# Mutating a nanobody against a Thermoplasmatales deaminase-reductase domain protein

The target is a bacterial bifunctional deaminase-reductase C-terminal domain-containing protein from unclassified Thermoplasmatales.

Target sequence: MPSRPYIIINVAQSLNGMIAGSMGSRVSISCEEDLKRVDGIRRSVDAILVGANTVINDNPSLTIRGKTGQGPLRIVLDNLLRIPDGSKILDGNVETIIFTSRKDRIIPNARMVVLDEADLQMSNVMEQIYGMGVRRILVEGGRTVINELLTTGLCDEFYVYEGNIIIHDGLPLFQPNKDLRDIVIRKTIIGNGVLYRLDCDKIKGE

Starting nanobody, numbered sequentially: DVQLVESGGGLVQPGGSLRLSCAASESILSGDAMAWYRQGPGEQRELVAVIFTNGNINYADSVKGRFTISRDNAKNMVYLLMSNLRPEDTAVYYCNRIPGRPWGQGTQVTVSS

The predicted pose of the binder on its target:
Amino acid sequence: MPSRPYIIINVAQSLNGMIAGSMGSRVSISCEEDLKRVDGIRRSVDAILVGANTVINDNPSLTIRGKTGQGPLRIVLDNLLRIPDGSKILDGNVETIIFTSRKDRIIPNARMVVLDEADLQMSNVMEQIYGMGVRRILVEGGRTVINELLTTGLCDEFYVYEGNIIIHDGLPLFQPNKDLRDIVIRKTIIGNGVLYRLDCDKIKGE
Amino acid sequence: DVQLVESGGGLVQPGGSLRLSCAASESILSGDAMAWYRQGPGEQRELVAVIFTNGNINYADSVKGRFTISRDNAKNMVYLLMSNLRPEDTAVYYCNRIPGRPWGQGTQVTVSS
């Protein structure tokens, strides 16, 4: 029986495969129609999970538009406890849980799950999230979290929105060690871009 | 610092019903997911039900269809309605946020023929 939630991965990338500009620059990739789609997924899940770099670079609220105090549980993987004290995810709007190996800093408006570094592997993190009663989880990035999920097979649905933009000198989503084929299960035009549903097993490359 | 006080436990026959209550000593933030846990004799504490702020509810497989979690944020109350109780539901029941620490004293439910 699965000891992990159902995992939906969703990320936006440029036409040339970049999820961010280099050196922390922020680039808006999604159109309004895509943002409405993502809001729909956020309403359907028990929790949203992001890595620390996503919080640092994008400062997302991870909330439902037009709702205060109502939304999925917000989860951050922050092994070294690097997210800023003023991050929107720490605003107390909806509960935030931080998985970390550090306990040397007080984080208001967040609950800490402190684990040894060896226990911060994704399979154990997902098992603990399942133990909290989370059964459906949306992962919205970043690259490190997504790649770890894919390489460990912790992926049920995987969506990539390809926005109508080419990003100069950006951070690529994929860096496979061989060519991968027949990855796209479905594609749908959304606004001025394309939504792809990708095969979790084939993108893993094994 | 929030203190949660469980009540409503008792002795009940198999097939019976009980309603557990969880009162907060401070206002429960509308942004907190709330859960019921239980610990049977010689067992580890396990999640029974969780209610998220977006209205999503999840139950342990062993109680699906028999138990109902609800919340009343205005009264700072969380409830667990237990129906069709079985001897294996015998446990101390705890209410908490997730992850659940620190723990209160809980409320004993005993299902005995």

All structures and binding outcomes here are computed predictions, not measurements.

## 1. Positions 34 and 99

The first variant changes M to L at position 34, which has no steady target contact, and P to L at position 99, which rests against target R111 and M132.

Following these mutations, the target is predicted to be bound far better than by the starting design, so both are kept. L99 also reaches target I97, although binder R97 and R101 lose contacts with target R111. Leucine probably covers this greasy patch more fully, but L34 could contribute indirectly.

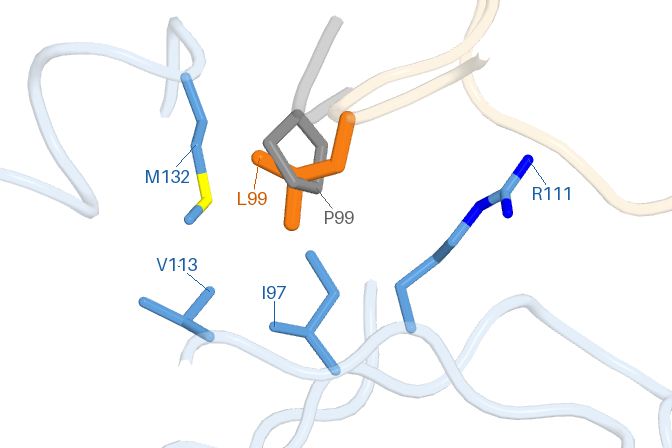
P to L at position 99 beside target I97, R111 and M132, with the old side chain gray, the new one orange and target residues blue. Here and below, any dashes link polar atoms that lie close in one sampled model; the text follows the consensus of the predictions, so the two can differ.

## 2. Positions 53 and 98

Next come T to S at position 53 and I to V at position 98. T53 touches target Q70 and hydrogen-bonds to the G71 backbone, while I98 contacts target M132.

Predicted binding is about level with the best design so far, which stays. S53 gives up Q70 but keeps the hydrogen bond, and V98 still meets M132, so the missing methyl groups seem dispensable here.

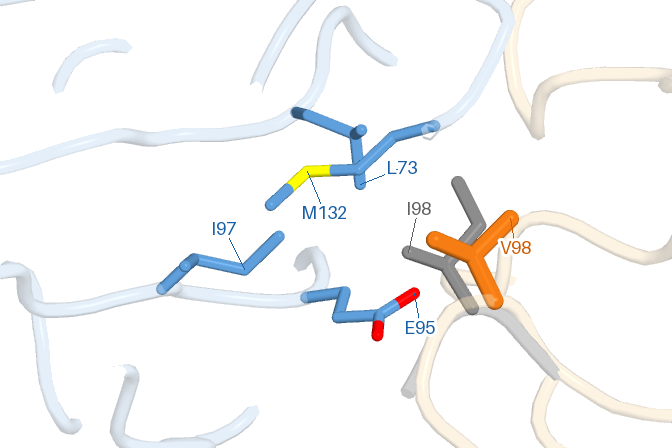
I to V at position 98, near target L73 and M132.

## 3. Positions 30 and 97

This variant has S to G at position 30, which grazes target G69, and R to F at position 97, which sits near the like-charged target R111.

I read the pair as a large predicted loss. No reliable binding arrangement emerges, so contacts cannot explain it, but removing that apparent repulsion is not enough to carry the pair.

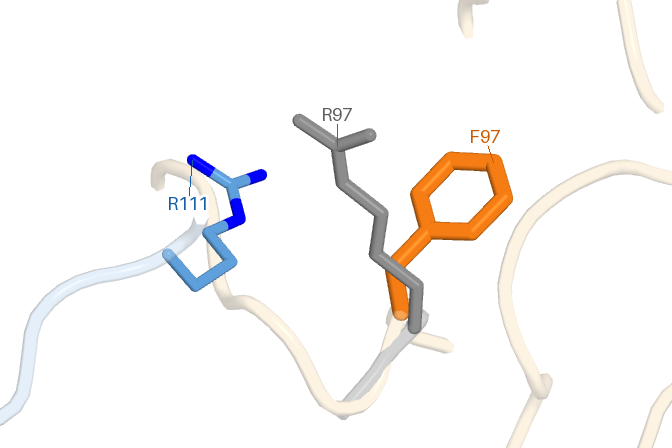
R to F at position 97, overlaid on the earlier pose beside target R111.

## 4. Positions 31 and 56

Here we have G to K at position 31 and N to Y at position 56. G31 bonds backbone to backbone with target E95, and N56 hydrogen-bonds to target D46 and the V45 backbone.

With these mutations, modelled binding is far weaker than for the best design so far. K31 only brushes the target. Y56 bonds to the target's R43 backbone and leans on S44 and V45, and binder I98 gains a backbone bond to target R111. These apparently cannot replace the three original hydrogen bonds.

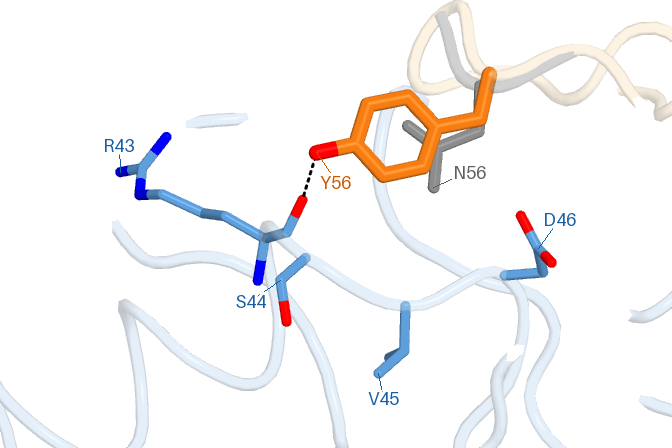
N to Y at position 56, beside target R43, S44, V45 and D46.

## 5. Positions 54 and 99

The mutations are N to L at position 54 and L to A at position 99. N54 hydrogen-bonds to the target's V45 backbone and touches G71, while L99 covers target I97, R111 and M132.

This pair probably binds much more loosely than the best design so far. L54 lies against target Q70 and G71, but its side chain cannot hydrogen-bond, and binder N56 loses its V45 bond too. A99 reaches only R111. Polar anchoring and hydrophobic coverage both shrink, and either could be responsible.

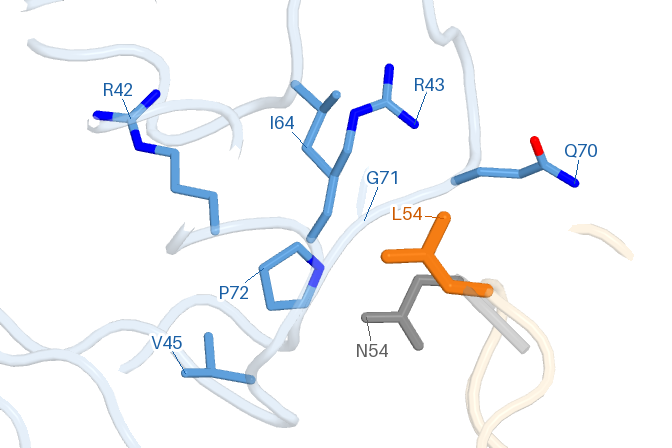
N to L at position 54, near target V45, Q70 and G71.

## 6. Positions 98 and 100

Now we change I to T at position 98, which contacts target M132, and G to L at position 100, which skims target R111.

To my eye, the prediction is a large setback. L100 finds target V113, but T98 leaves M132, L99 loses target I97, and binder R101 approaches the like-charged R111. Since valine is tolerated at 98, threonine's polarity is a likelier problem than its size, though L100 may also disturb the loop.

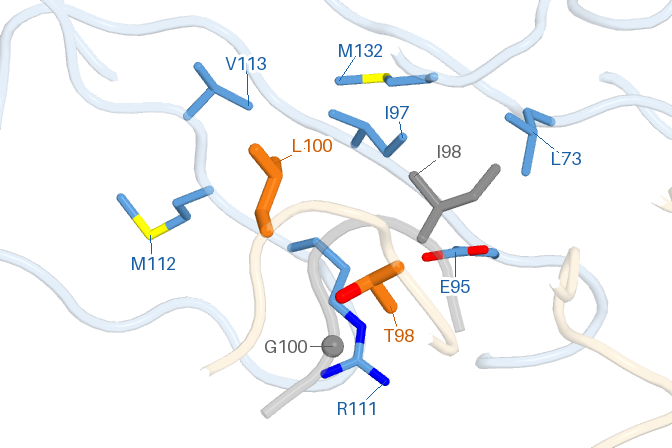
I to T at position 98 and G to L at position 100, near target I97, R111, V113 and M132.

## 7. Positions 52 and 53

This variant combines F to Y at position 52 with T to Q at position 53. F52 nestles against target D46, G133 and V134, and T53 meets target Q70 and the G71 backbone.

After these changes, binding is expected to be far poorer than for the best design so far. The complex cannot be modelled with confidence. The extra hydroxyl or the longer glutamine may not fit, but that is a guess.

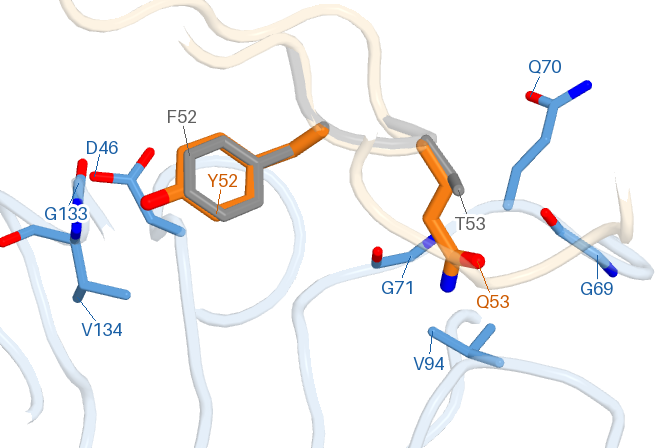
F to Y at position 52 and T to Q at position 53, overlaid on the earlier pose near target D46, G71 and V134.

## 8. Positions 29 and 32

We try L to I at position 29, which has no lasting target contact, and D to L at position 32, whose negative charge sits near target E95.

The pair is predicted to bind more tightly than the best design so far, and replaces it. I29 remains uninvolved, while L32 lies against E95. Binder R97 now forms a salt bridge with E95 and touches target R111, though L99 loses its R111 contact. Removing the aspartate plausibly relieves repulsion and frees R97 to pair with the glutamate.

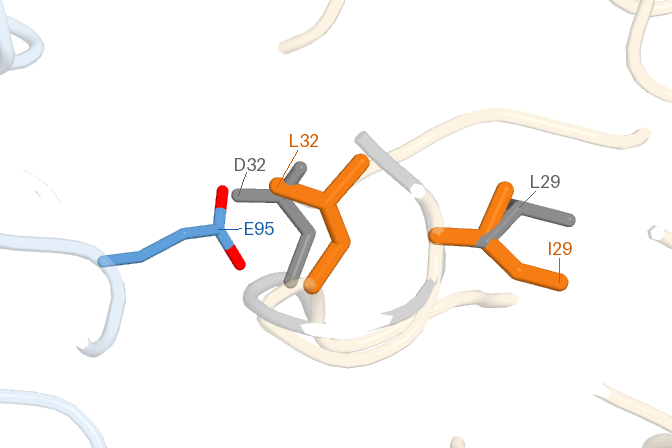
D to L at position 32 and L to I at position 29, with target E95.

## 9. Positions 28 and 53

Here I to T at position 28, which has no steady target contact, accompanies T to S at position 53, which meets target Q70 and G71.

I see a predicted gain, and both mutations are carried forward. S53 keeps the G71 bond, binder G31 and N54 add backbone bonds to target G69 and G71 respectively, and L99 regains target R111. Serine may let the loops settle closer. However, it was neutral alongside V98 in variant 2, so the background or the non-contacting T28 may matter.

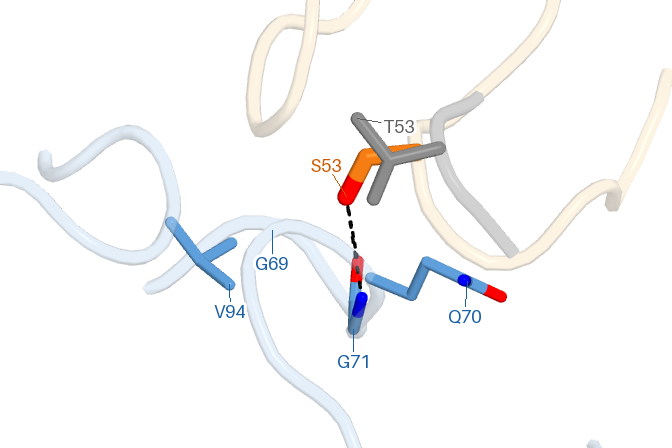
T to S at position 53, beside target G69, Q70 and G71.

## 10. Positions 53 and 99

Next are S to T at position 53, which bonds to target G71, and L to S at position 99, which covers target I97, R111 and M132 and bonds to R111 through its backbone.

Following these mutations, predicted binding falls far below that of the best design so far. The nanobody shifts, neither new residue holds a steady contact, and binder G31 and N54 lose their grip on target G69 and G71. Earlier designs accommodate T53, so I mainly suspect the small, polar S99.

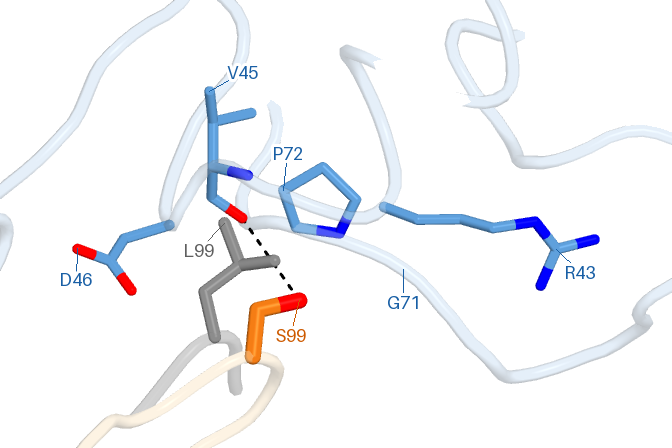
L to S at position 99, with the old binder overlaid on the new pose and target R43, V45, D46 and G71 drawn.

## 11. Positions 57 and 99

This variant has I to T at position 57, which makes no stable target contact, and L to A at position 99, on the target's I97, R111 and M132 patch.

Binding is probably looser than for the best design so far. T57 remains uninvolved, and A99 barely reaches R111 and M132. Binder I98 picks up target L73, but alanine seems to leave too much of the patch bare.

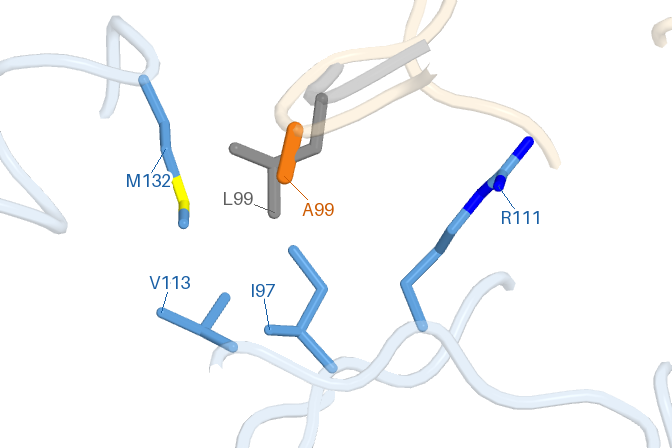
L to A at position 99, facing target I97, R111 and M132.

## 12. Positions 32 and 58

The mutations are L to V at position 32, which lies against target E95, and N to D at position 58. N58 hydrogen-bonds to target D46 and the G133 backbone and touches R135.

I take this as a large loss in predicted affinity. V32 hardly reaches E95, and L99 slips off target R111. D58 still touches R135 but loses both hydrogen bonds and sets a negative charge beside D46, probably the greater cost.

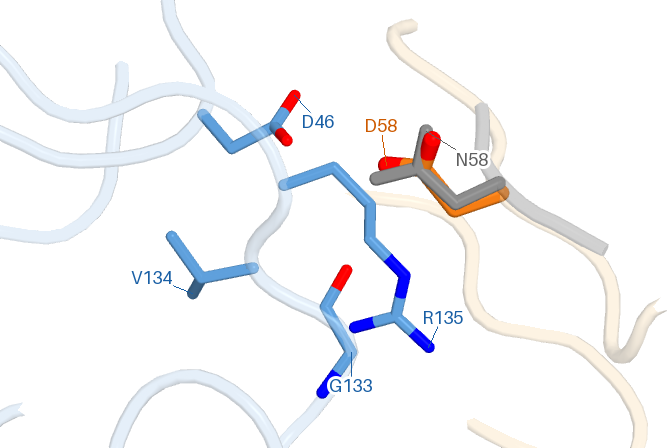
N to D at position 58, beside target D46, G133 and R135.

## 13. Positions 98 and 99

Now we make I to L at position 98, which touches target M132, and L to F at position 99, which spans target I97, R111 and M132.

With this pair, the target is predicted to be bound less well than by the best design so far. L98 keeps M132, and the new ring additionally reaches the target's F99, V113 and Q128. Yet the backbone bond to R111 disappears, binder F52 loses target G133, and binder R97 loses its packing against R111. The extra bulk may pry the interface apart.

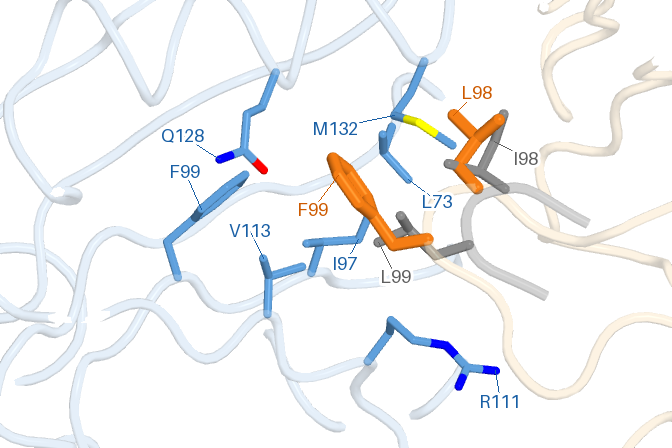
L to F at position 99 and I to L at position 98, among target I97, F99, R111, V113 and M132.

## 14. Positions 33 and 99

Here we have A to K at position 33, whose backbone bonds to target E95, and L to W at position 99, against target I97, R111 and M132.

Expected binding is much weaker than for the best design so far. There is no trustworthy complex to inspect. Both side chains grow considerably, so crowding is plausible at either site.

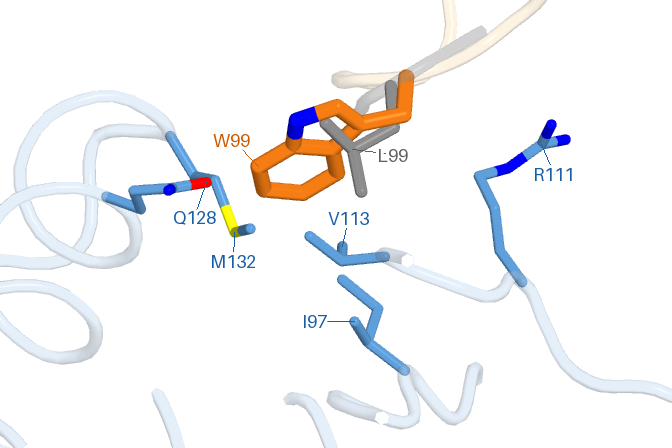
L to W at position 99, overlaid on the earlier pose near target I97, R111 and M132.

## 15. Positions 58 and 98

This variant pairs N to Y at position 58, which bonds to target D46 and G133, with I to M at position 98, which contacts target M132.

As I read the prediction, this is a large step down. Y58 touches G133 and bonds to target R135 but drops both original hydrogen bonds, and binder V50 loses G133. M98 keeps M132 and adds a backbone bond to target R111. As with D58, losing asparagine's bonds is the likely trouble.

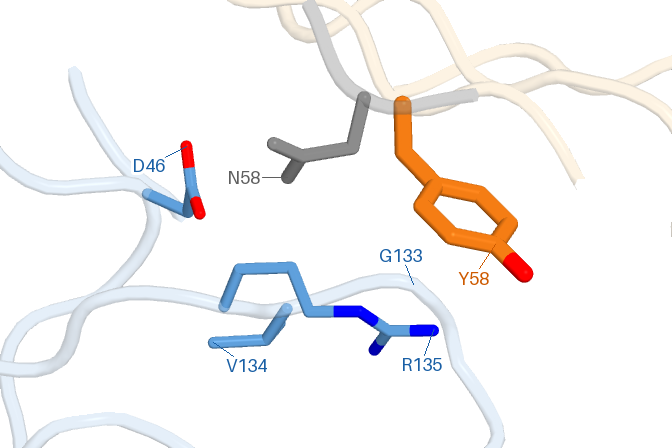
N to Y at position 58, beside target D46, G133 and R135.

## What this target wants

The best design overall is variant 9, carrying T28, I29, L32, L34, S53 and L99. It is predicted to bind far better than the start, with a confidently modelled interface.

Final sequence: DVQLVESGGGLVQPGGSLRLSCAASESTISGLALAWYRQGPGEQRELVAVIFSNGNINYADSVKGRFTISRDNAKNMVYLLMSNLRPEDTAVYYCNRILGRPWGQGTQVTVSS

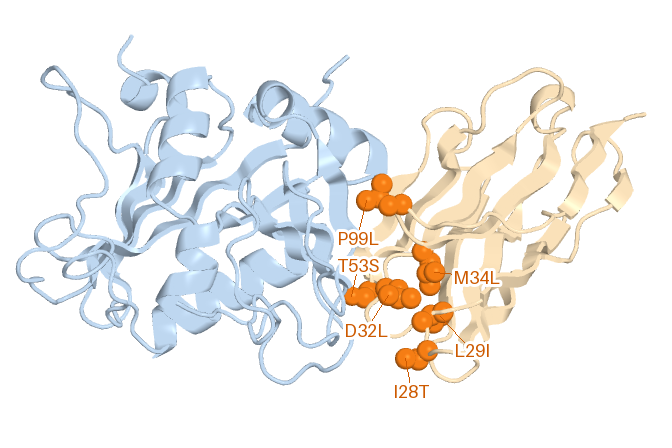
The final complex, with the target pale blue, the binder pale orange and mutated side chains as orange spheres.

Since mutations come in pairs, individual preferences are inferred. In CDR3, the predictions favor leucine at 99 against target I97, R111 and M132, and a branched hydrophobic residue at 98, isoleucine or valine. Variants with smaller, polar or aromatic replacements for L99 all fare worse.

In CDR2, they favor asparagines at 54, 56 and 58 to hydrogen-bond with target V45, D46 and G133, a small hydroxyl side chain at 53 for target G71, and F52 against target D46, L73, G133 and V134.

Around target E95, they favor small residues at 31 and 33, which bond through their backbones, leucine at 32, and arginine at 97 for the salt bridge. The things to avoid are acidic side chains beside target E95 or D46, and bulk that adds contacts at the expense of existing hydrogen bonds.